Client: The target is fungal mitochondrial monothiol glutaredoxin-5.

Target sequence: MMFQRQAFAPAFRPFSRSPLVLTPRFTAFQLPHALHARFLSEQTRSAIDKAIASAPVVLFMKGTPETPQCGFSRASIQILGLQGVDPKKFVAFNVLEDPELRQGIKEYSDWPTIPQLYLDKEFIGGCDILMSMHQNGELAKLLEEKGVLVAAD

Starting minibinder sequence: PGPYSYITEEEIKEIVDGFLDELEELAREGRTEDVLALFYNFIVFFEAIYDDLLDAGNPEMIKILNRYFDKILFRYIEEMEELRRRQ

Predicted starting complex, target first:
């Protein structure tokens, strides 16, 4: 089983000089119940392993880099663009095209949300973690250490 | 259909207003770790809403949800920058 790659295609550059973030008021209305997880089939696990290995920087997202389908995926793509991730080292997978991937990636990582960023096969985090690492400079440091940024002049 | 398949903008606004009020309170008290945890809960909660609306094929409500997401994101960065400044 193979998931369709999304080209890291045109105009990856963000138009904003810095990300904008909002903060929510969250009276703890509802969280997913802890035991709604499903077992991950061997076939789906193998396909996810291959997807994660297909590039140094892999993002599982809702939609495509050109047309993100949720704010979390849009924010994550914008952060990666602001950081200067080399498009030749980046691939995105649109989980909305494959229900087994959409469900399976959450079980694979034991992380309940999409998007999910993988760097050299290691799960880095979702939108909240990327935002935090972006704001405190740790994401820039990590990406530079991994050699996945576009070379500076 | 999921529990948020028919969520209204008014219900979304109520959730967002509640989150913003709690964020302001935690940030005022300098409780940075609790602000981070609150934002994680927001991410998980909005994930469920996005999933239900996408499955229902309701692009108008997705557009509305994106607007409220941006409002929350902007305020979160603002409060986190203020917290960092007061350290």
């Amino acid at each position: 089983m193979m998931f369709q790659r999304q080209a890291f295609a045109p105009a990856f550059r963000p138009f904003s000089r810095s990300p904008l973030v909002l903060t929510p008021r969250f009276t703890a209305f509802q969280l997913p119940h802890a035991l709604h997880a499903r077992f991950l089939s061997e076939q789906t696990r193998s396909a996810i392993d291959k997807a994660i290995a297909s590039a140094p920087v892999v993002l599982f997202m809702k939609g495509t880099p050109e047309t993100p389908q949720c704010g979390f995926s849009r924010a994550s793509i914008q952060i990666l663009g602001l950081q200067g991730v080399d498009p030749k080292k980046f691939v995105a997978f649109n989980v909305l095209e494959d229900p087994e991937l959409r469900q399976g990636i959450k079980e694979y990582s034991d992380w309940p949300t999409i998007p999910q960023l993988y760097l050299d096969k290691e799960f880095i985090g979702g939108c909240d973690i990327l935002m935090s690492m972006h704001q405190n400079g740790e994401l820039a440091k990590l990406l530079e250490e991994k050699g996945v940024l576009v070379a500076a002049d | 259909p999921g529990p948020y398949s028919y969520i209204t903008e008014e219900e979304i606004k109520e959730i967002v207003d509640g989150f913003l009020d709690e964020l302001e309170e935690l940030a005022r008290e300098g409780r940075t770790e609790d602000v981070l945890a609150l934002f994680y809960n927001f991410i998980v909660f909005f994930e469920a809403i996005y999933d239900d609306l996408l499955d229902a094929g309701n692009p108008e409500m997705i557009k509305i949800l994106n607007r409220y997401f941006d409002k929350i994101l902007f305020r979160y960065i603002e409060e986190m920058e203020e917290l960092r400044r007061r350290q």

Consultant: The structures and the effect of every substitution are computed predictions, not measurements.

Client: The first step changes binder aspartate 70 to glutamine. The aspartate, in helix 3, forms a salt bridge with target Arg74. What happens?

Consultant: Predicted affinity falls, so the starting sequence remains the working design. Gln70 finds no steady partner, and the binder shifts. Glutamine is polar but neutral, which suggests that the negative charge facing target Arg74 is useful.

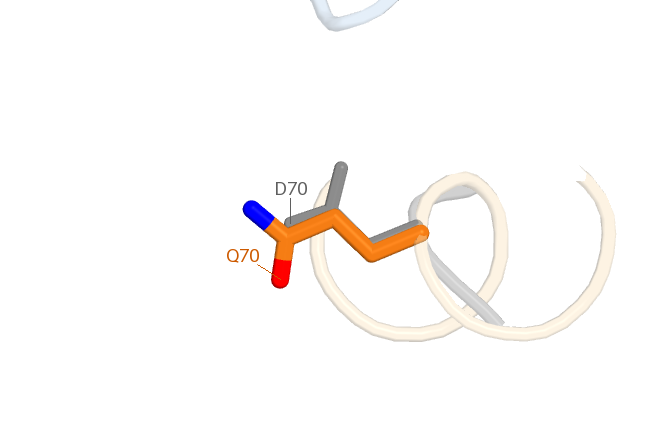
Aspartate 70 to glutamine, with the old binder overlaid on the new pose; close-ups show the old side chain in gray, the new in orange and any target residues in blue. Only one of the repeated predictions is pictured each time, with dashes for its possible hydrogen bonds; the description keeps to bonds found in a majority of the models.

Client: What about aspartate 21 to glutamate, in helix 1? The aspartate only grazes target Arg25.

Consultant: Predicted affinity is about the same, and Asp21 stays. Glu21 makes no lasting contact. The charge is preserved, and there is probably little interaction to lose.

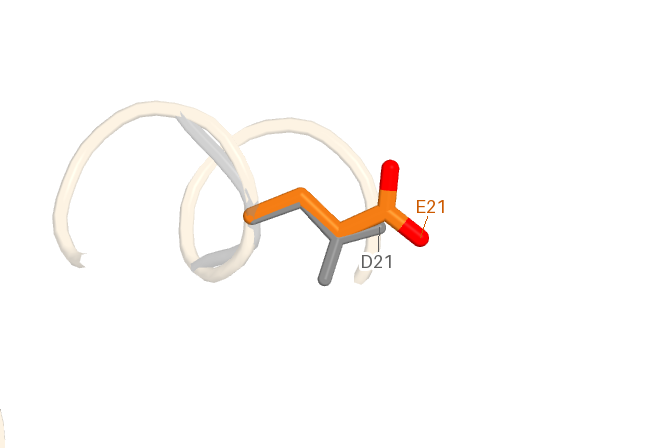
Aspartate 21 to glutamate, with the old binder overlaid on the new pose.

Client: In helix 2, binder Glu47 forms salt bridges with target Lys62 and Lys106, rests against Thr113 and hydrogen-bonds to the backbone of Ile114. How does glutamate 47 to serine fare?

Consultant: The calculation strongly disfavors it. Ser47 only brushes target Lys62, Phe72, Thr113 and Ile114. Serine seems to lack both the reach and the charge to join the two lysines while also accepting a backbone hydrogen bond.

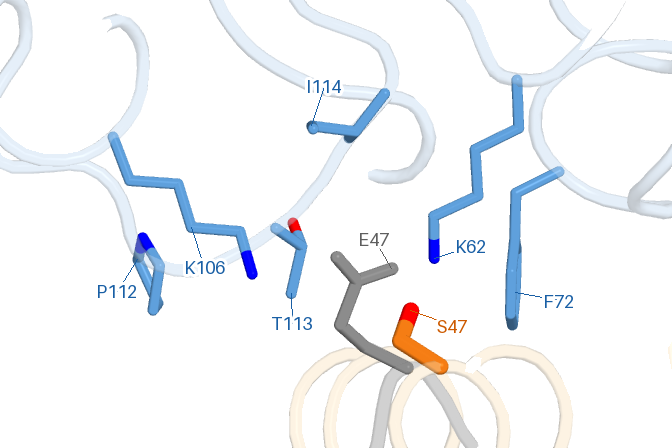
Glutamate 47 to serine, with target Lys62, Phe72, Lys106, Thr113 and Ile114.

Client: Binder Asp55, also in helix 2, makes a salt bridge with target Arg102. What does aspartate 55 to tryptophan do?

Consultant: It is expected to hurt. Trp55 has no stable contact, and the binder adopts a different pose. The likely cost is the loss of a short acidic side chain well placed to meet the arginine.

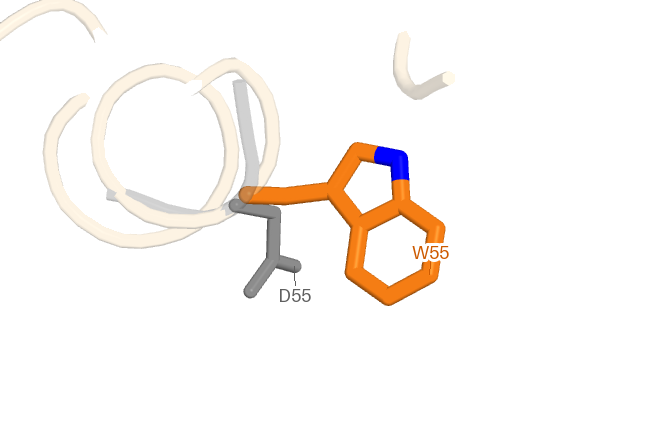
Aspartate 55 to tryptophan, with the old binder overlaid on the new pose.

Client: And isoleucine 72 to valine? This helix 3 residue has no steady contact with the target.

Consultant: The calculation has no real preference, so the isoleucine stays. Binder Val72 does not engage the target either. Trimming one carbon appears tolerable, although binder Phe42 comes away from target Phe72.

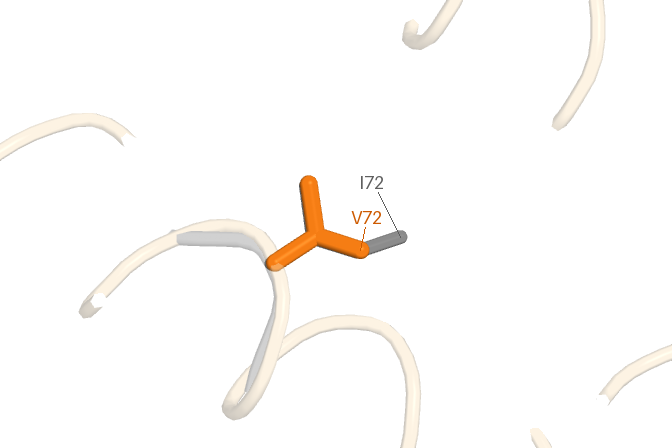
Isoleucine 72 to valine, with the old binder overlaid on the new pose.

Client: Back at the binder residue that bridges target Lys62 and Lys106, what about glutamate 47 to asparagine?

Consultant: Predicted affinity falls sharply. The binder sits differently, with Asn47 hydrogen-bonding to the backbone of target Gly71 and lying against Phe72. As with serine, a shorter neutral side chain gives up both salt bridges, and the new contacts apparently cannot compensate.

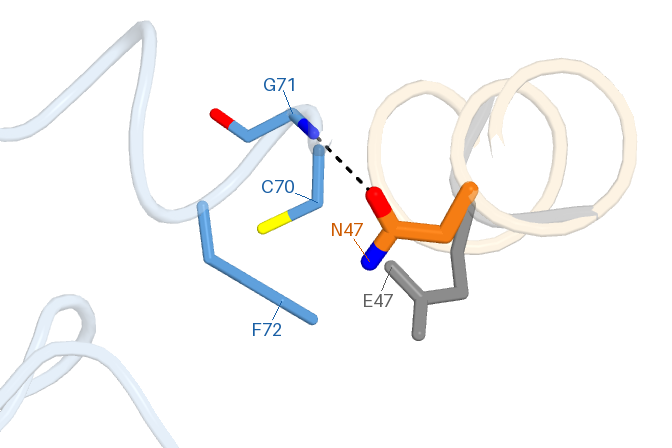
Glutamate 47 to asparagine, overlaid in the new pose, with target Cys70, Gly71 and Phe72.

Client: The next step is leucine 38 to alanine, in helix 2. The leucine lies against target Phe26.

Consultant: Predicted affinity rises greatly, and this becomes the working design. Ala38 has no steady target contact. In the shifted pose, binder Asn66 meets target Cys70, while binder Phe42 and Phe45 leave target Phe72 and Gln30, respectively. Alanine suits a helix, and removing bulk may let the binder settle better, but the contacts alone do not explain so large a gain.

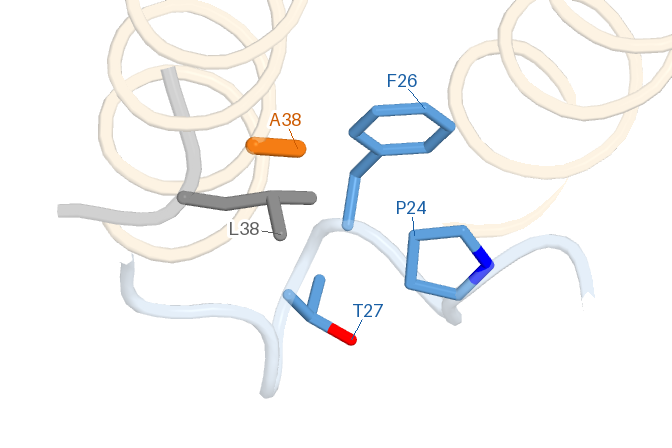
Leucine 38 to alanine, with target Pro24, Phe26 and Thr27.

Client: With Ala38 in place, binder Phe45 in helix 2 touches target Pro24. What comes of phenylalanine 45 to valine?

Consultant: There is little change in predicted affinity, and Phe45 is retained. The smaller valine makes no regular contact, so the ring's packing against the proline probably contributes little.

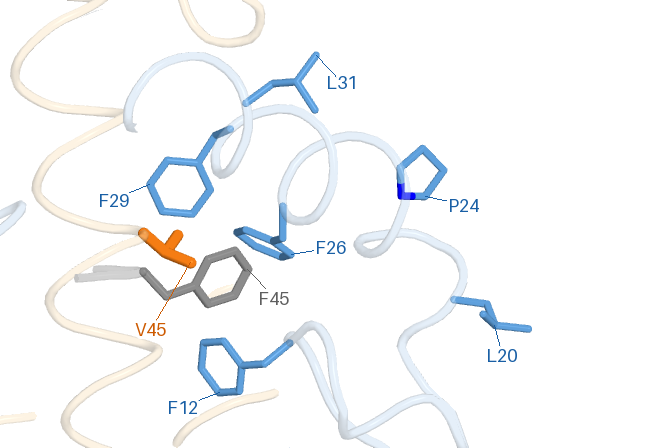
Phenylalanine 45 to valine, with target residues including Pro24, Phe26 and Phe29.

Client: How about isoleucine 15 to tyrosine? In the working design, this helix 1 residue has no steady target partner.

Consultant: That is expected to hurt badly. Tyr15 finds no partner either. The binder moves, gaining some packing elsewhere but losing the contact between its Asn66 and target Cys70. A bulky aromatic ring may disturb the way the binder's helices fit together, though the contacts do not establish this.

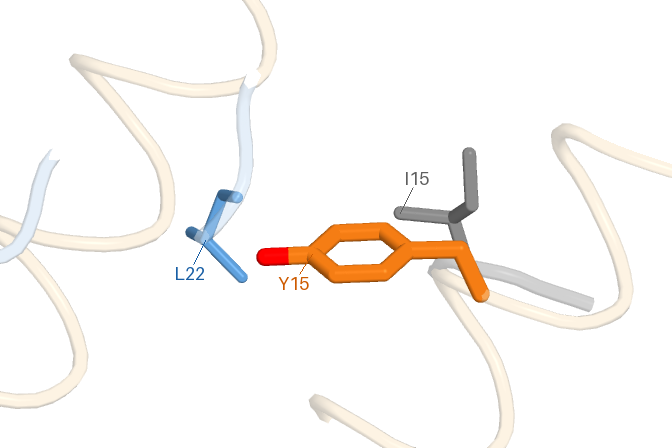
Isoleucine 15 to tyrosine, overlaid in the new pose, with target Leu22.

Client: Binder Leu26, in the same helix, also lacks a steady target contact. What does leucine 26 to valine give?

Consultant: The calculation disfavors it. Val26 stays out of the interface, and binder Asn66 again parts from target Cys70. Valine branches close to the backbone and suits helices less well than leucine, so the cost may lie within the binder's fold.

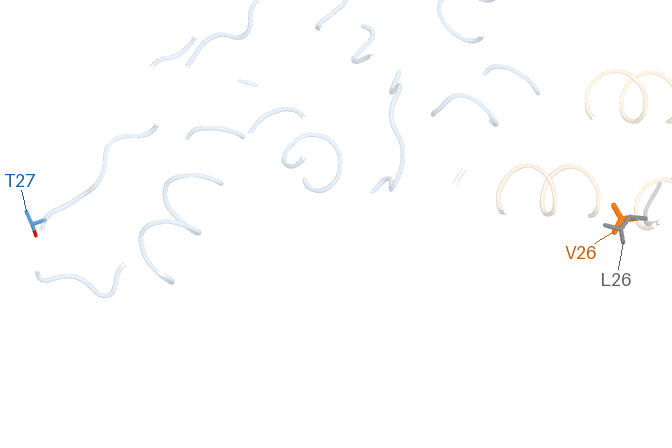
Leucine 26 to valine, with target Thr27.

Client: What about tyrosine 40 to valine? The tyrosine, in helix 2, sits against target Trp111.

Consultant: Predicted affinity falls a long way. Val40 loses the tryptophan and only skims target Asp128, while binder Tyr76 comes off target Met131. Valine is probably too short to cover the broad tryptophan ring.

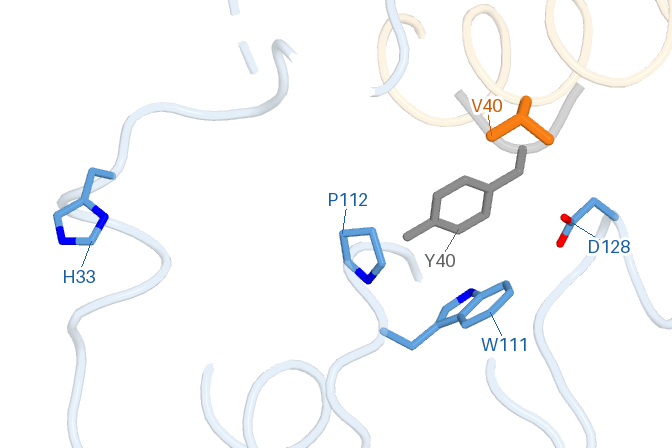
Tyrosine 40 to valine, with target His33, Trp111, Pro112 and Asp128.

Client: Next is aspartate 55 to leucine, at the binder position paired with target Arg102.

Consultant: This is heavily disfavored by the calculation. Leu55 holds no contact, and binder Asp51 also loses its salt bridge to target Lys106. Leucine roughly resembles aspartate in shape but has no charge, so shape alone seems insufficient beside this basic patch.

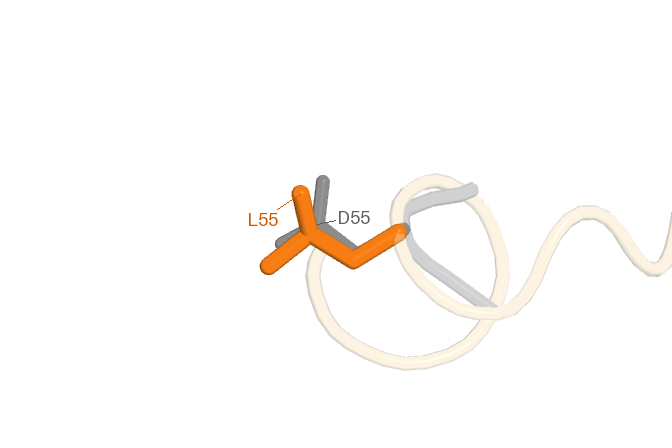
Aspartate 55 to leucine, with the old binder overlaid on the new pose.

Client: In helix 3, binder Glu81 makes only glancing contact with target Gln135. How does glutamate 81 to phenylalanine do?

Consultant: It brings a large fall in predicted affinity. Phe81 has no steady partner, and the shifted binder brings its Glu25 to target Arg25 and its Asp34 to target Thr27. A hydrophobic ring may be poorly suited to this peripheral position, but the contacts leave the size of the loss unexplained.

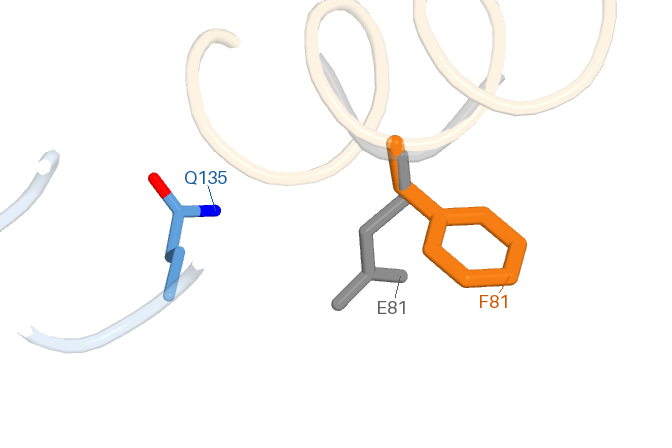
Glutamate 81 to phenylalanine, with target Gln135.

Client: And phenylalanine 19 to leucine, in helix 1? The ring has no regular target contact in the working design.

Consultant: Predicted affinity holds roughly level, so Phe19 stays. Leu19 likewise makes no steady contact, and binder Phe42 returns to target Phe72. Another sizable hydrophobic residue presumably serves about as well here.

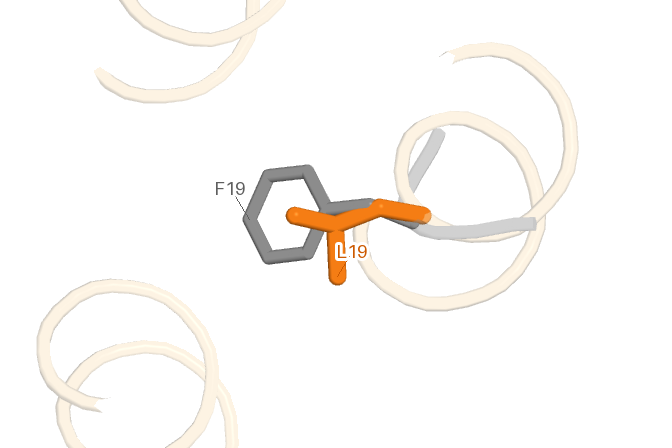
Phenylalanine 19 to leucine, with the old binder overlaid on the new pose.

Client: What happens with tyrosine 40 to arginine, at the position resting against target Trp111?

Consultant: It is expected neither to help nor to hurt, and the working design keeps Tyr40. Arg40 preserves the tryptophan contact and adds packing and a salt bridge with target Asp128. Taken with valine, this suggests that reaching the tryptophan is what matters, and arginine's long chain and flat tip can do so. The extra salt bridge brings no net predicted gain.

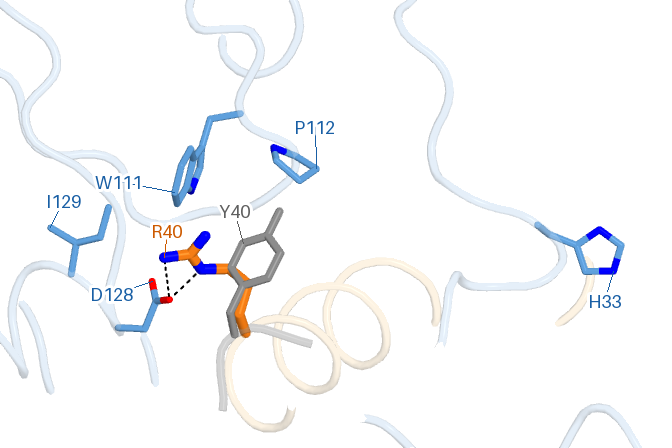
Tyrosine 40 to arginine, with target residues including Trp111, Pro112 and Asp128.

Client: How about aspartate 55 to glutamate, again at the salt bridge with target Arg102?

Consultant: Predicted affinity falls steeply. Despite keeping the charge, Glu55 has no stable contact, and the binder takes a different pose. Tryptophan, leucine and glutamate all lose the bridge, so the position appears to need aspartate's length as well as its charge.

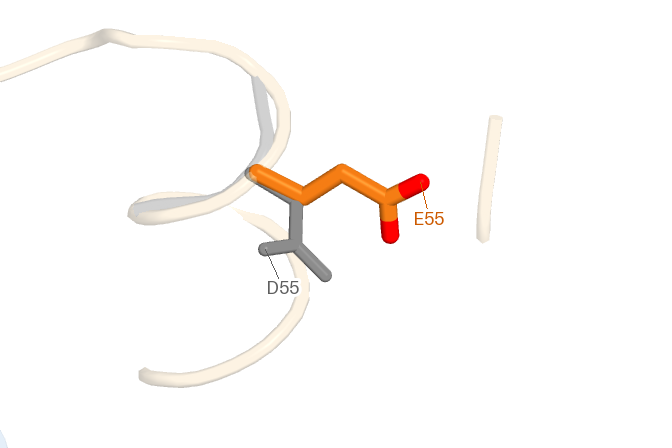
Aspartate 55 to glutamate, with the old binder overlaid on the new pose.

Client: The next step is isoleucine 15 to phenylalanine, where the binder's isoleucine has no steady target contact.

Consultant: It is expected to hurt, though less than tyrosine. The new ring and binder Phe45 both meet the target's own Phe15, so added contacts need not mean a better prediction. Both aromatic substitutions are disfavored, consistent with a position that prefers a smaller aliphatic side chain.

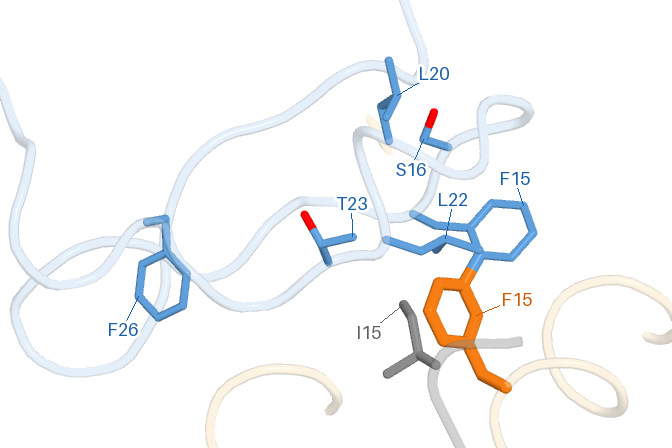
Binder isoleucine 15 to phenylalanine, with target residues including Phe15, Leu20, Leu22 and Phe26.

Client: Binder Phe46, in helix 2, leans on target Phe72. What does phenylalanine 46 to histidine do?

Consultant: The calculation favors it, and His46 joins Ala38 in the working design. Histidine keeps the contact with target Phe72 and also touches Cys70. Its smaller, more polar ring may fit better where that aromatic surface meets the neighboring loop.

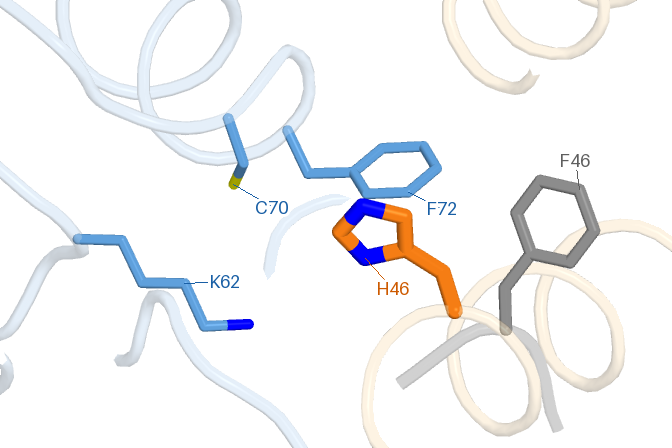
Phenylalanine 46 to histidine, with target Lys62, Cys70 and Phe72.

Client: On that design, what about glutamate 81 to arginine? The glutamate still just brushes target Gln135.

Consultant: Predicted affinity is essentially unchanged, and Glu81 stays. Arg81 has no lasting contact, while binder Leu73 picks up target Ala75. Since reversing the charge is tolerated and phenylalanine is not, polarity may matter more here than the sign of the charge.

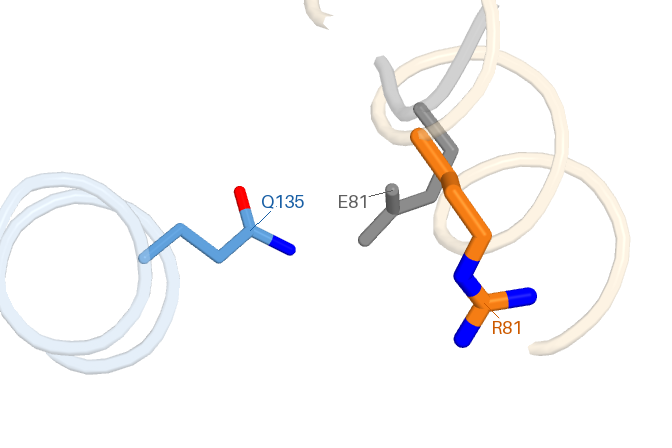
Glutamate 81 to arginine, with target Gln135.

Client: Which design comes out best overall?

Consultant: The one carrying leucine 38 to alanine and phenylalanine 46 to histidine, with predicted affinity far above that of the start.

Its sequence: PGPYSYITEEEIKEIVDGFLDELEELAREGRTEDVLAAFYNFIVFHEAIYDDLLDAGNPEMIKILNRYFDKILFRYIEEMEELRRRQ

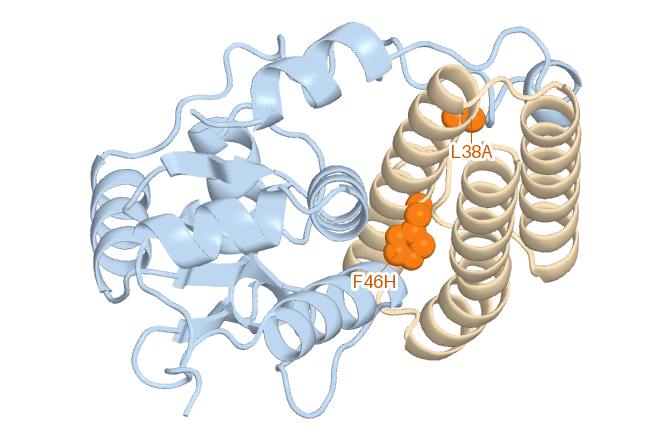
The whole final complex, with the target in pale blue, the binder in pale orange and the substituted side chains, Ala38 and His46, as orange spheres.

Client: So what does this target want from a binder?

Consultant: The predictions favor precisely placed acidic side chains facing its basic residues. Binder Glu47 pairs with target Lys62 and Lys106, binder Asp55 with target Arg102, and binder Asp70 with target Arg74. Every substitution tried at these positions lowers predicted affinity. Binder Asp51 also bridges target Arg102 and Lys106, though no step tests it.

Alongside those charges, the calculation favors a compact polar ring at binder position 46, against target Cys70 and Phe72, and tyrosine or arginine at 40 to reach target Trp111. In the modelled complex, binder Phe39, Ile43, Leu73, Tyr76 and Ile77 cover the hydrophobic surface around target Phe72 and Met131, although their individual contributions are untested. At binder position 38, small alanine is much preferred to leucine.

The predictions argue against shorter neutral residues at binder position 47, any of the tested replacements at 55, valine at 26 or 40, and aromatic rings at 15 or 81. Positions 15, 26 and 81 scarcely meet the target, so the favored design seems to need suitable side chains away from the interface too.